A minibinder for a bacterial dTTP/UTP pyrophosphatase

The target was a bacterial dTTP/UTP pyrophosphatase.

Target sequence: MEEQNYIVLASSSPRRERLLELTGIPFRTVPPGDDPPGREWEDPESFVVHSALGKASRVSELFPDRFVLGADTVVVLDGEILGKPETPEKAASMLRRLSGRSHLVYTGLALVHRALGLERRAVEVTRVWFSPLTEDEIRAYVSTGEPLDKAGAYGIQEKGGVFVERIEGSYTNVVGLPLATLTKMLREEGFIVPGGERGVLYRLRESEYALKGEKYGGDI

Starting binder sequence: METEEQRRQREILKLVFSAILAANALIEEYRKAGDKENARKVKRIRSDLQDIFEDLLELFKDVKFSL

This is the structural model for those sequences.
């Protein structure tokens, strides 16, 4: 049904679409435009939140009566945000810098509903340890082309996953959408996660007209 | 450099996007005037435009949409 409750994912990332599908929450995807960056002078938490909020806010103009989810993910080493390398030489340089060390992956989430005047924000931070990498391993990986469109020059879900010795935090955060954090944020707004008996109710305000405790249908 | 086909695809996406924004403004004007009937009618039209926009995005996967 086209009027069933759904959220709008403000993203151009196929990885985030696939991750959001795992929740079972109905959604539509609308690209927010390319790379609306956070401000370069901000710390990483502020950077990803402002970027995520910018994406969600832009798309919410098209869908003012829907919850709109924005996200932004960066790799941080020594306080520096590592972007997408875009060239093989830059990818190799980033991998050398990450080799044998830990780094942080930050994802900011923003949930916006323009008609309700709602804005929620969250940040997830995960530490990732790389094994020491040889020049041969770096060269082989870079030759696949995989690192060129990925922050920090690697994808943990992809071939670059062999470089990751361990993580402390959320695996889905490292992929690009921290599902546990997202699910908590959505649950607080009345959405039902997969496996619940309720359908998705549009955010029912207990102080207005919501039927509390209803078990037959969903909420959002 | 985009092709002429890609430019036309981006152009229609921009036109539908603009129509949605115009519908938002018109809905607000009707609400302020107390005209609930026309606000509801334009909301339904906006819903159709949103569906069209989503269909066009799927059809034109290779076109980078940006404003």

All structures and outcomes described here were computed by a structure prediction model rather than measured, and real binding may differ.

The first step, K43P in the binder's second helix, came out behind in the prediction. Neither this variant nor its parent, the starting design, could be placed reliably on the target, so contacts offered no explanation. Proline lacks a backbone amide hydrogen and may have disturbed the helix. The substitution was dropped.

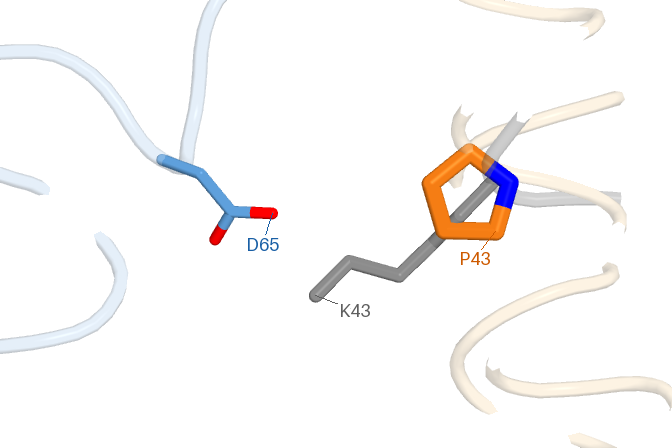
K43P near target Asp65, with the old side chain in gray, the new one in orange and target residues in blue. Here and below, any dashes link polar atoms that lie close in one sampled model; some don't hold up in repeat predictions, and the text doesn't count them.

F53H, in the same helix, was also expected to hurt and was discarded. The binder's placement remained uncertain, and it could only be inferred that a smaller, more polar ring suited this position less than phenylalanine.

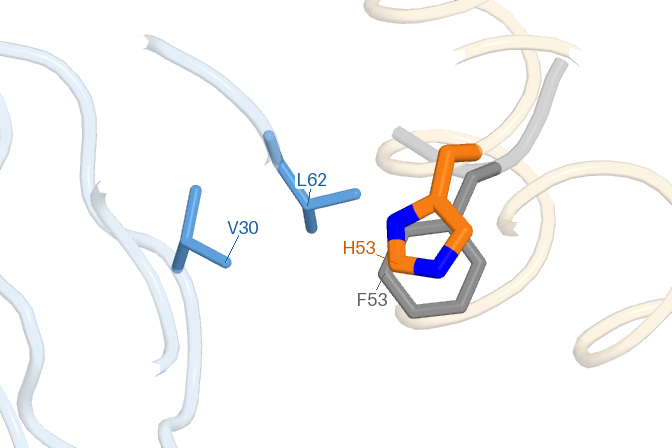
F53H with target Val30 and Leu62.

F17H, in the first helix, made the design more likely to bind, by the model. The binder now took up a defined position, with its His17 lying against target Leu62. Either ring could in principle cover a leucine, so this contact alone did not explain the preference for histidine. The variant became the parent.

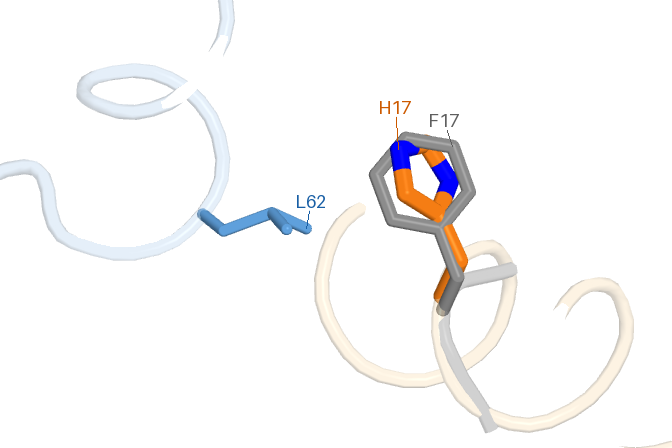
F17H with target Leu62.

R31L left predicted affinity about the same and was not kept. Binder Arg31, in the first helix, had only grazed target Gly217, and leucine found no lasting partner. There was apparently little here to lose.

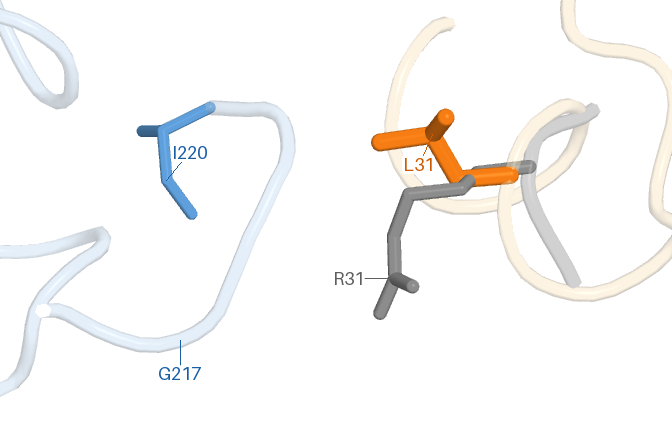
R31L with target Gly217 and Ile220.

Together, R31Q and D51E were predicted to stabilize the complex, and both were carried forward. Binder Gln31 gave up the faint contact with target Gly217. In the second helix, Glu51 lost the salt bridge that aspartate had made to target Arg28 and stayed near the like charge of target Glu3. The gains lay elsewhere, in hydrogen bonds from binder Gln50 to target Asp65 and from binder Glu54 to target Tyr6. These may have outweighed the losses, though neither substitution could be credited alone.

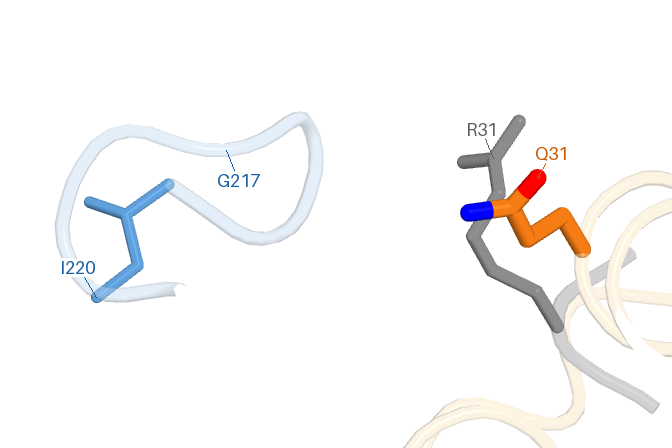
R31Q with target Gly217 and Ile220.

D48N made no appreciable difference to the prediction, and the parent stood. Neither side chain at this second-helix position held a contact with the target, which probably explained why the charge was dispensable.

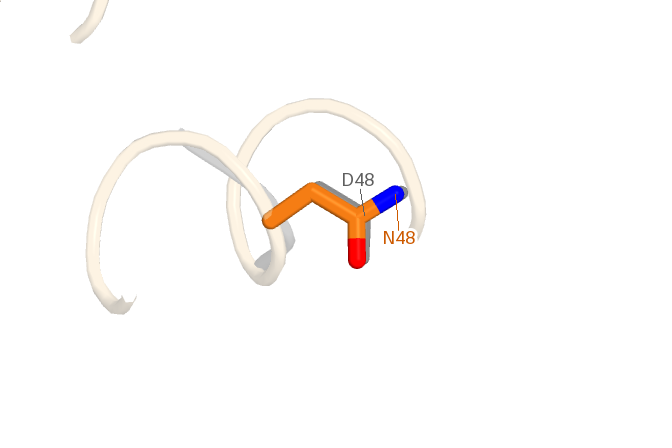
D48N, with no target residue near enough to be drawn.

The next step combined K43R, E54L and L67V, and came out far ahead in the prediction. Binder Lys43 had lacked a stable partner, whereas Arg43, with more hydrogen-bond donors, reached the backbone of target Gly218 and Ile220. Binder Leu54 gave up glutamate's hydrogen bond to target Tyr6 and salt bridge to target Arg28, but still rested on both residues and on target Phe63, a largely aromatic surface plausibly better suited to leucine. Binder Glu51 took over both polar interactions and also settled against the tyrosine.

At the binder's tail, Val67 kept leucine's contacts with target Val59 and Leu62, added target Val30 and Pro32, and formed a main-chain hydrogen bond with the backbone of target Pro31. The shorter side chain may have let the tail sit closer. Binder Asn24 lost its contact with target Pro64. The share of each substitution was unresolved, and all three entered the parent.

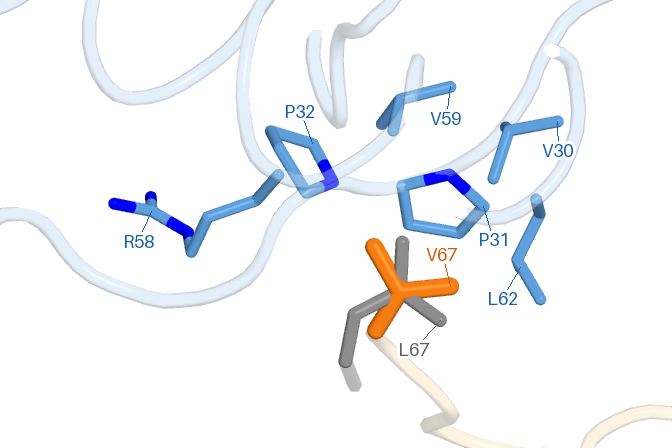
L67V with target Val30, Pro31, Pro32, Val59 and Leu62.

With E11G and N24S, the design finished about level with the parent in the prediction, and neither was retained. Binder position 11 had no persistent contact before or after. Binder Asn24 had hydrogen-bonded to the backbone of target Glu61, while serine merely brushed target Pro64, suggesting that the bond was not essential.

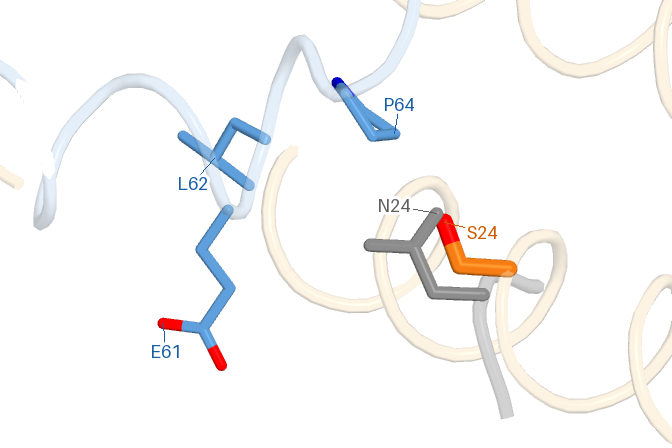
N24S with target Glu61, Leu62 and Pro64.

E58D was expected neither to help nor to hurt, and was not adopted. Both acids formed a salt bridge from the second helix to target Arg28, so the shorter reach seemed sufficient. An added hydrogen bond from the backbone of binder Leu54 to the same arginine brought no evident benefit.

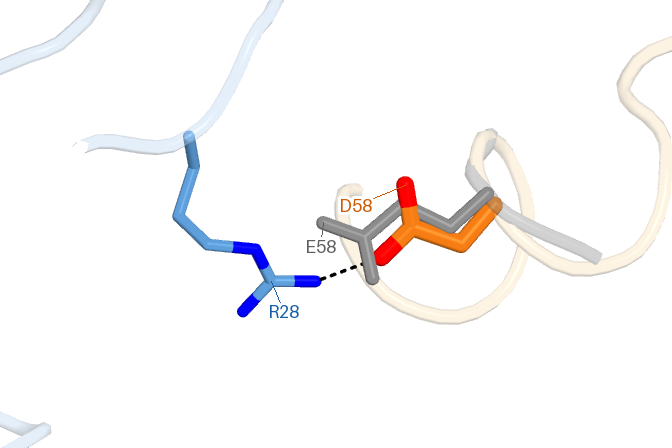
E58D with target Arg28.

H17F, Q50N and L54A together made binding far less likely, by the model, and were discarded. In the parent, His17 had covered target Leu62, and Leu54 had lain across target Tyr6, Arg28 and Phe63. Binder Gln50 had touched target Phe63 and hydrogen-bonded to target Asp65 and the backbone of target Leu62. The variant had no dependable placement at all. Undoing F17H while shortening two interface side chains probably removed several supports at once.

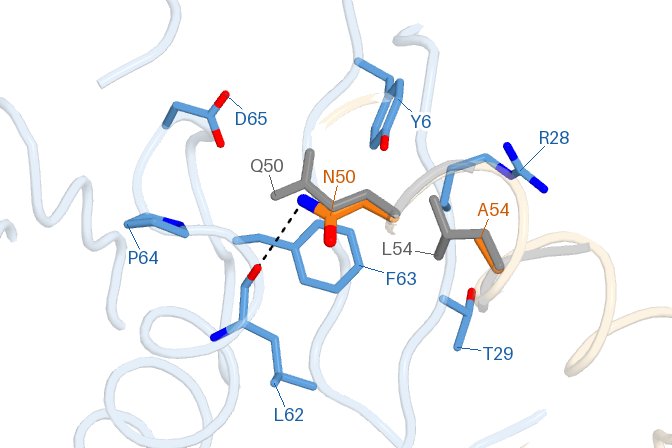
Q50N and L54A with target Tyr6, Arg28, Leu62, Phe63 and Asp65.

Predicted affinity was lower with K61F, so lysine stayed. Neither residue at this position in the binder's terminal loop engaged the target consistently, but binder Val67 lost its contact with target Val30. The effect may have been indirect, with the bulky hydrophobic ring altering how the tail lay.

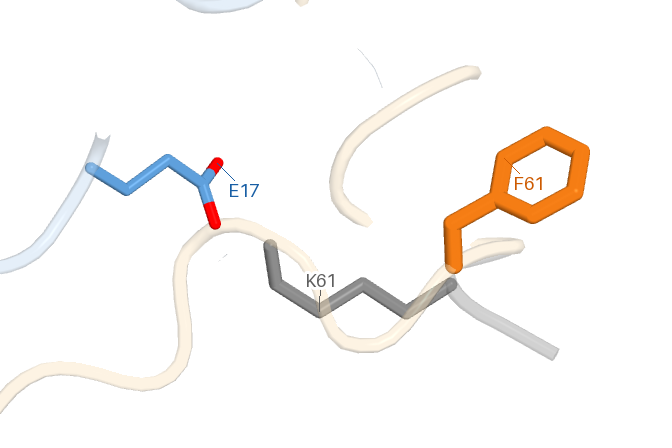
K61F with target Glu17.

I20W was predicted to destabilize the complex severely and was rejected. Binder Ile20 had rested on target Leu62, one helical turn from binder His17, and with tryptophan the model could no longer position the binder reliably. The indole was probably too large for the space around that leucine.

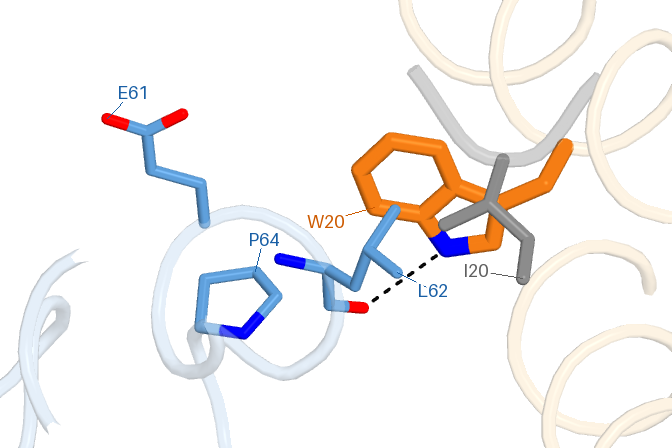
I20W with target Glu61, Leu62 and Pro64.

The combination of R43E, Q50Y and E58Q left predicted affinity essentially unchanged. Binder Glu43 lost arginine's hydrogen bonds to target Gly218 and Ile220, and binder Gln58 kept only a glancing contact with target Arg28 in place of the salt bridge. Binder Tyr50 lost the bond to the target Leu62 backbone but kept one to target Asp65, while spreading over target Phe63, Asp65 and Arg66. Binder Asn24 picked up that backbone bond and met target Pro64, and the backbone of binder Leu54 bonded to target Arg28. Gains and losses may have cancelled, and the parent was retained.

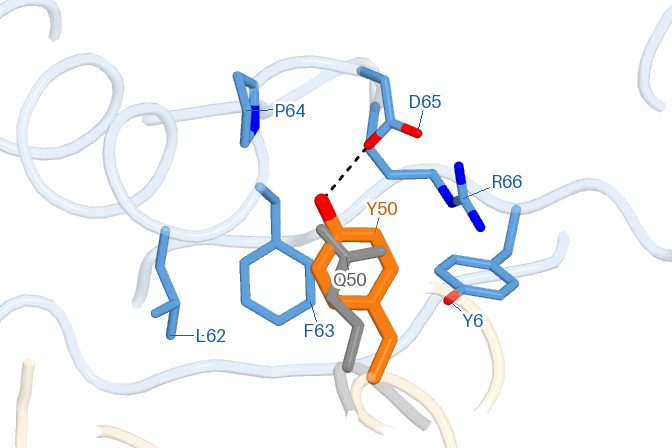
Q50Y with target Leu62, Phe63, Asp65 and Arg66.

A step joining R43I, E51Q and L54A fell behind in the prediction and was set aside. The side chain of binder Ile43 could not hydrogen-bond to the target backbone. Binder Gln51 exchanged the salt bridge to target Arg28 for a hydrogen bond, left target Met1, and still touched target Tyr6 without bonding to it. Binder Ala54 reached target Arg28 but neither aromatic ring. Binder Val67 also slipped off target Val30, while binder Asn24 gained target Pro64. Any of the losses could have contributed.

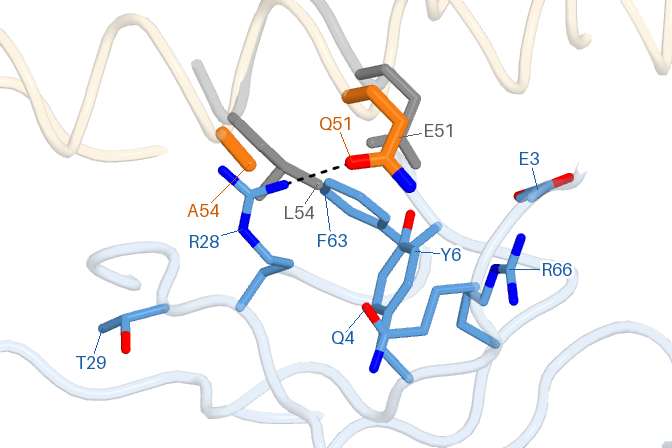
E51Q and L54A with target Tyr6, Arg28 and Phe63.

F53L with L54R was expected to hurt greatly, and neither was kept. Binder Phe53 had sat against target Leu62 and Phe63, which the smaller leucine scarcely reached. Binder Arg54 lost target Tyr6 and Phe63 and put a positive charge beside target Arg28. Binder Gln50 lost its bond to target Asp65, and binder Glu51 came away from target Tyr6. A new salt bridge from binder Arg43 to target Asp65 and a contact between binder Asn24 and target Pro64 did not compensate. Poorer packing and charge repulsion were both plausible causes.

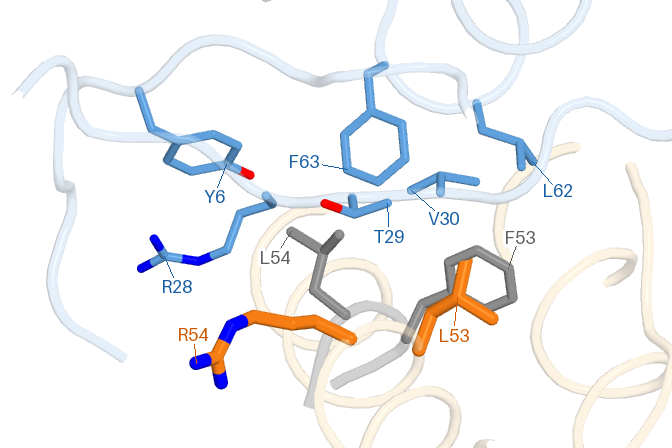
L54R and F53L with target Tyr6, Arg28, Leu62 and Phe63.

With R46K and F65M, predicted affinity was much lower, and the parent was left as it was. Binder Lys46 preserved arginine's salt bridge to target Asp65. Binder Phe65 had only skimmed target Pro31, and methionine held no contact. More tellingly, binder Ser66 left target Pro31, and binder Val67 lost both its backbone bond to that proline and its contact with target Val30. The phenylalanine may have helped to position the tail, although a cost from R46K could not be excluded.

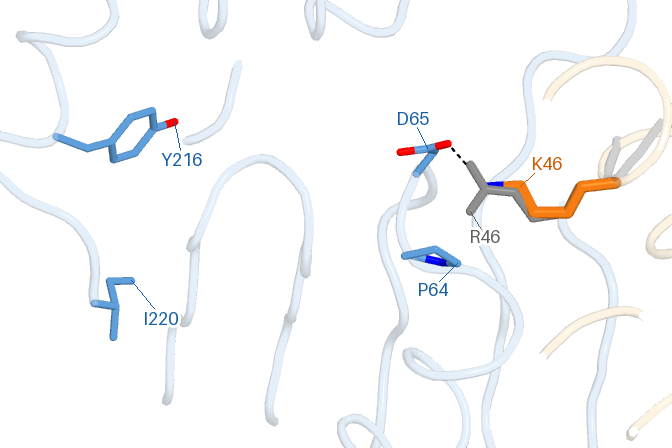
R46K with target Pro64, Asp65, Tyr216 and Ile220.

Q31H was about as likely to bind as the parent, by the model, and was not taken up. In this parent Gln31 lay against target Asp219, whereas histidine lightly touched target Gly217 and Gly218. Binder Val67 lost target Val59 without evident cost. As with R31L, the side chain at binder position 31 seemed to matter little.

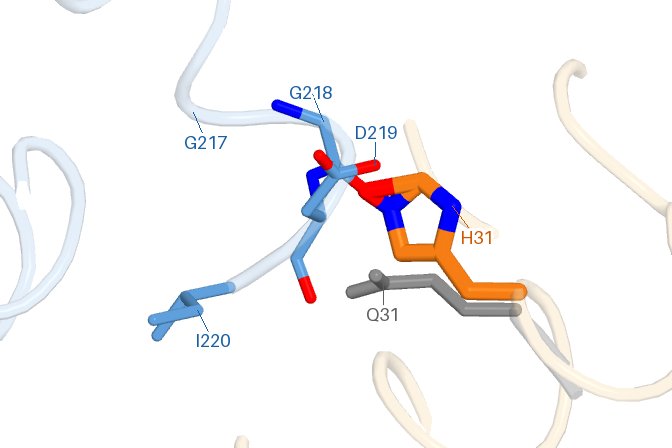
Q31H with target Gly217, Gly218, Asp219 and Ile220.

The best design overall arose at the seventh step and carried F17H, R31Q, K43R, D51E, E54L and L67V. It came out far ahead of the starting binder in the prediction, with a confidently modelled interface.

Final binder sequence: METEEQRRQREILKLVHSAILAANALIEEYQKAGDKENARKVRRIRSDLQEIFLDLLELFKDVKFSV

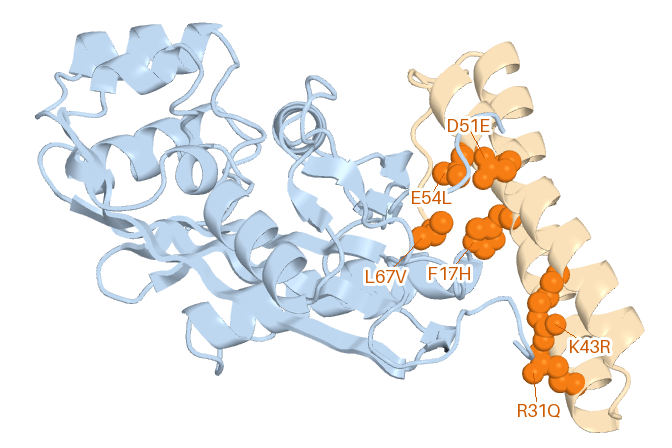
The whole final complex, with the target in pale blue, the binder in pale orange and the side chains that differ from the start as orange spheres.

The predictions favored a binder that covered target Leu62 and Phe63 with side chains of fitting size. Binder His17, Ile20 and Leu21 gathered around the leucine, Phe53 spanned both residues, and Leu54 extended the nonpolar cover toward target Tyr6. Histidine was preferred to phenylalanine at binder position 17, and the reverse held at 53. The favored tail retained Lys61 and Phe65 and ended in a compact Val67, seated among target Val30, Pro32, Val59 and Leu62 with its backbone bonded to target Pro31.

Around this core, the favored design offered acidic Glu51, Asp55 and Glu58 to target Arg28, Arg46 and the hydrogen-bonding Gln50 to target Asp65, and Arg43 to the backbone of target Gly218 and Ile220. Binder positions 31, 48 and 58 tolerated single changes, and 11, 24, 43 and 50 tolerated certain combined ones. The predictions argued against proline at binder position 43 and a bulky tryptophan at 20. On the less direct evidence of combined substitutions, they also disfavored a very small or positively charged residue at 54, and changes that loosened the tail from target Val30 and Pro31.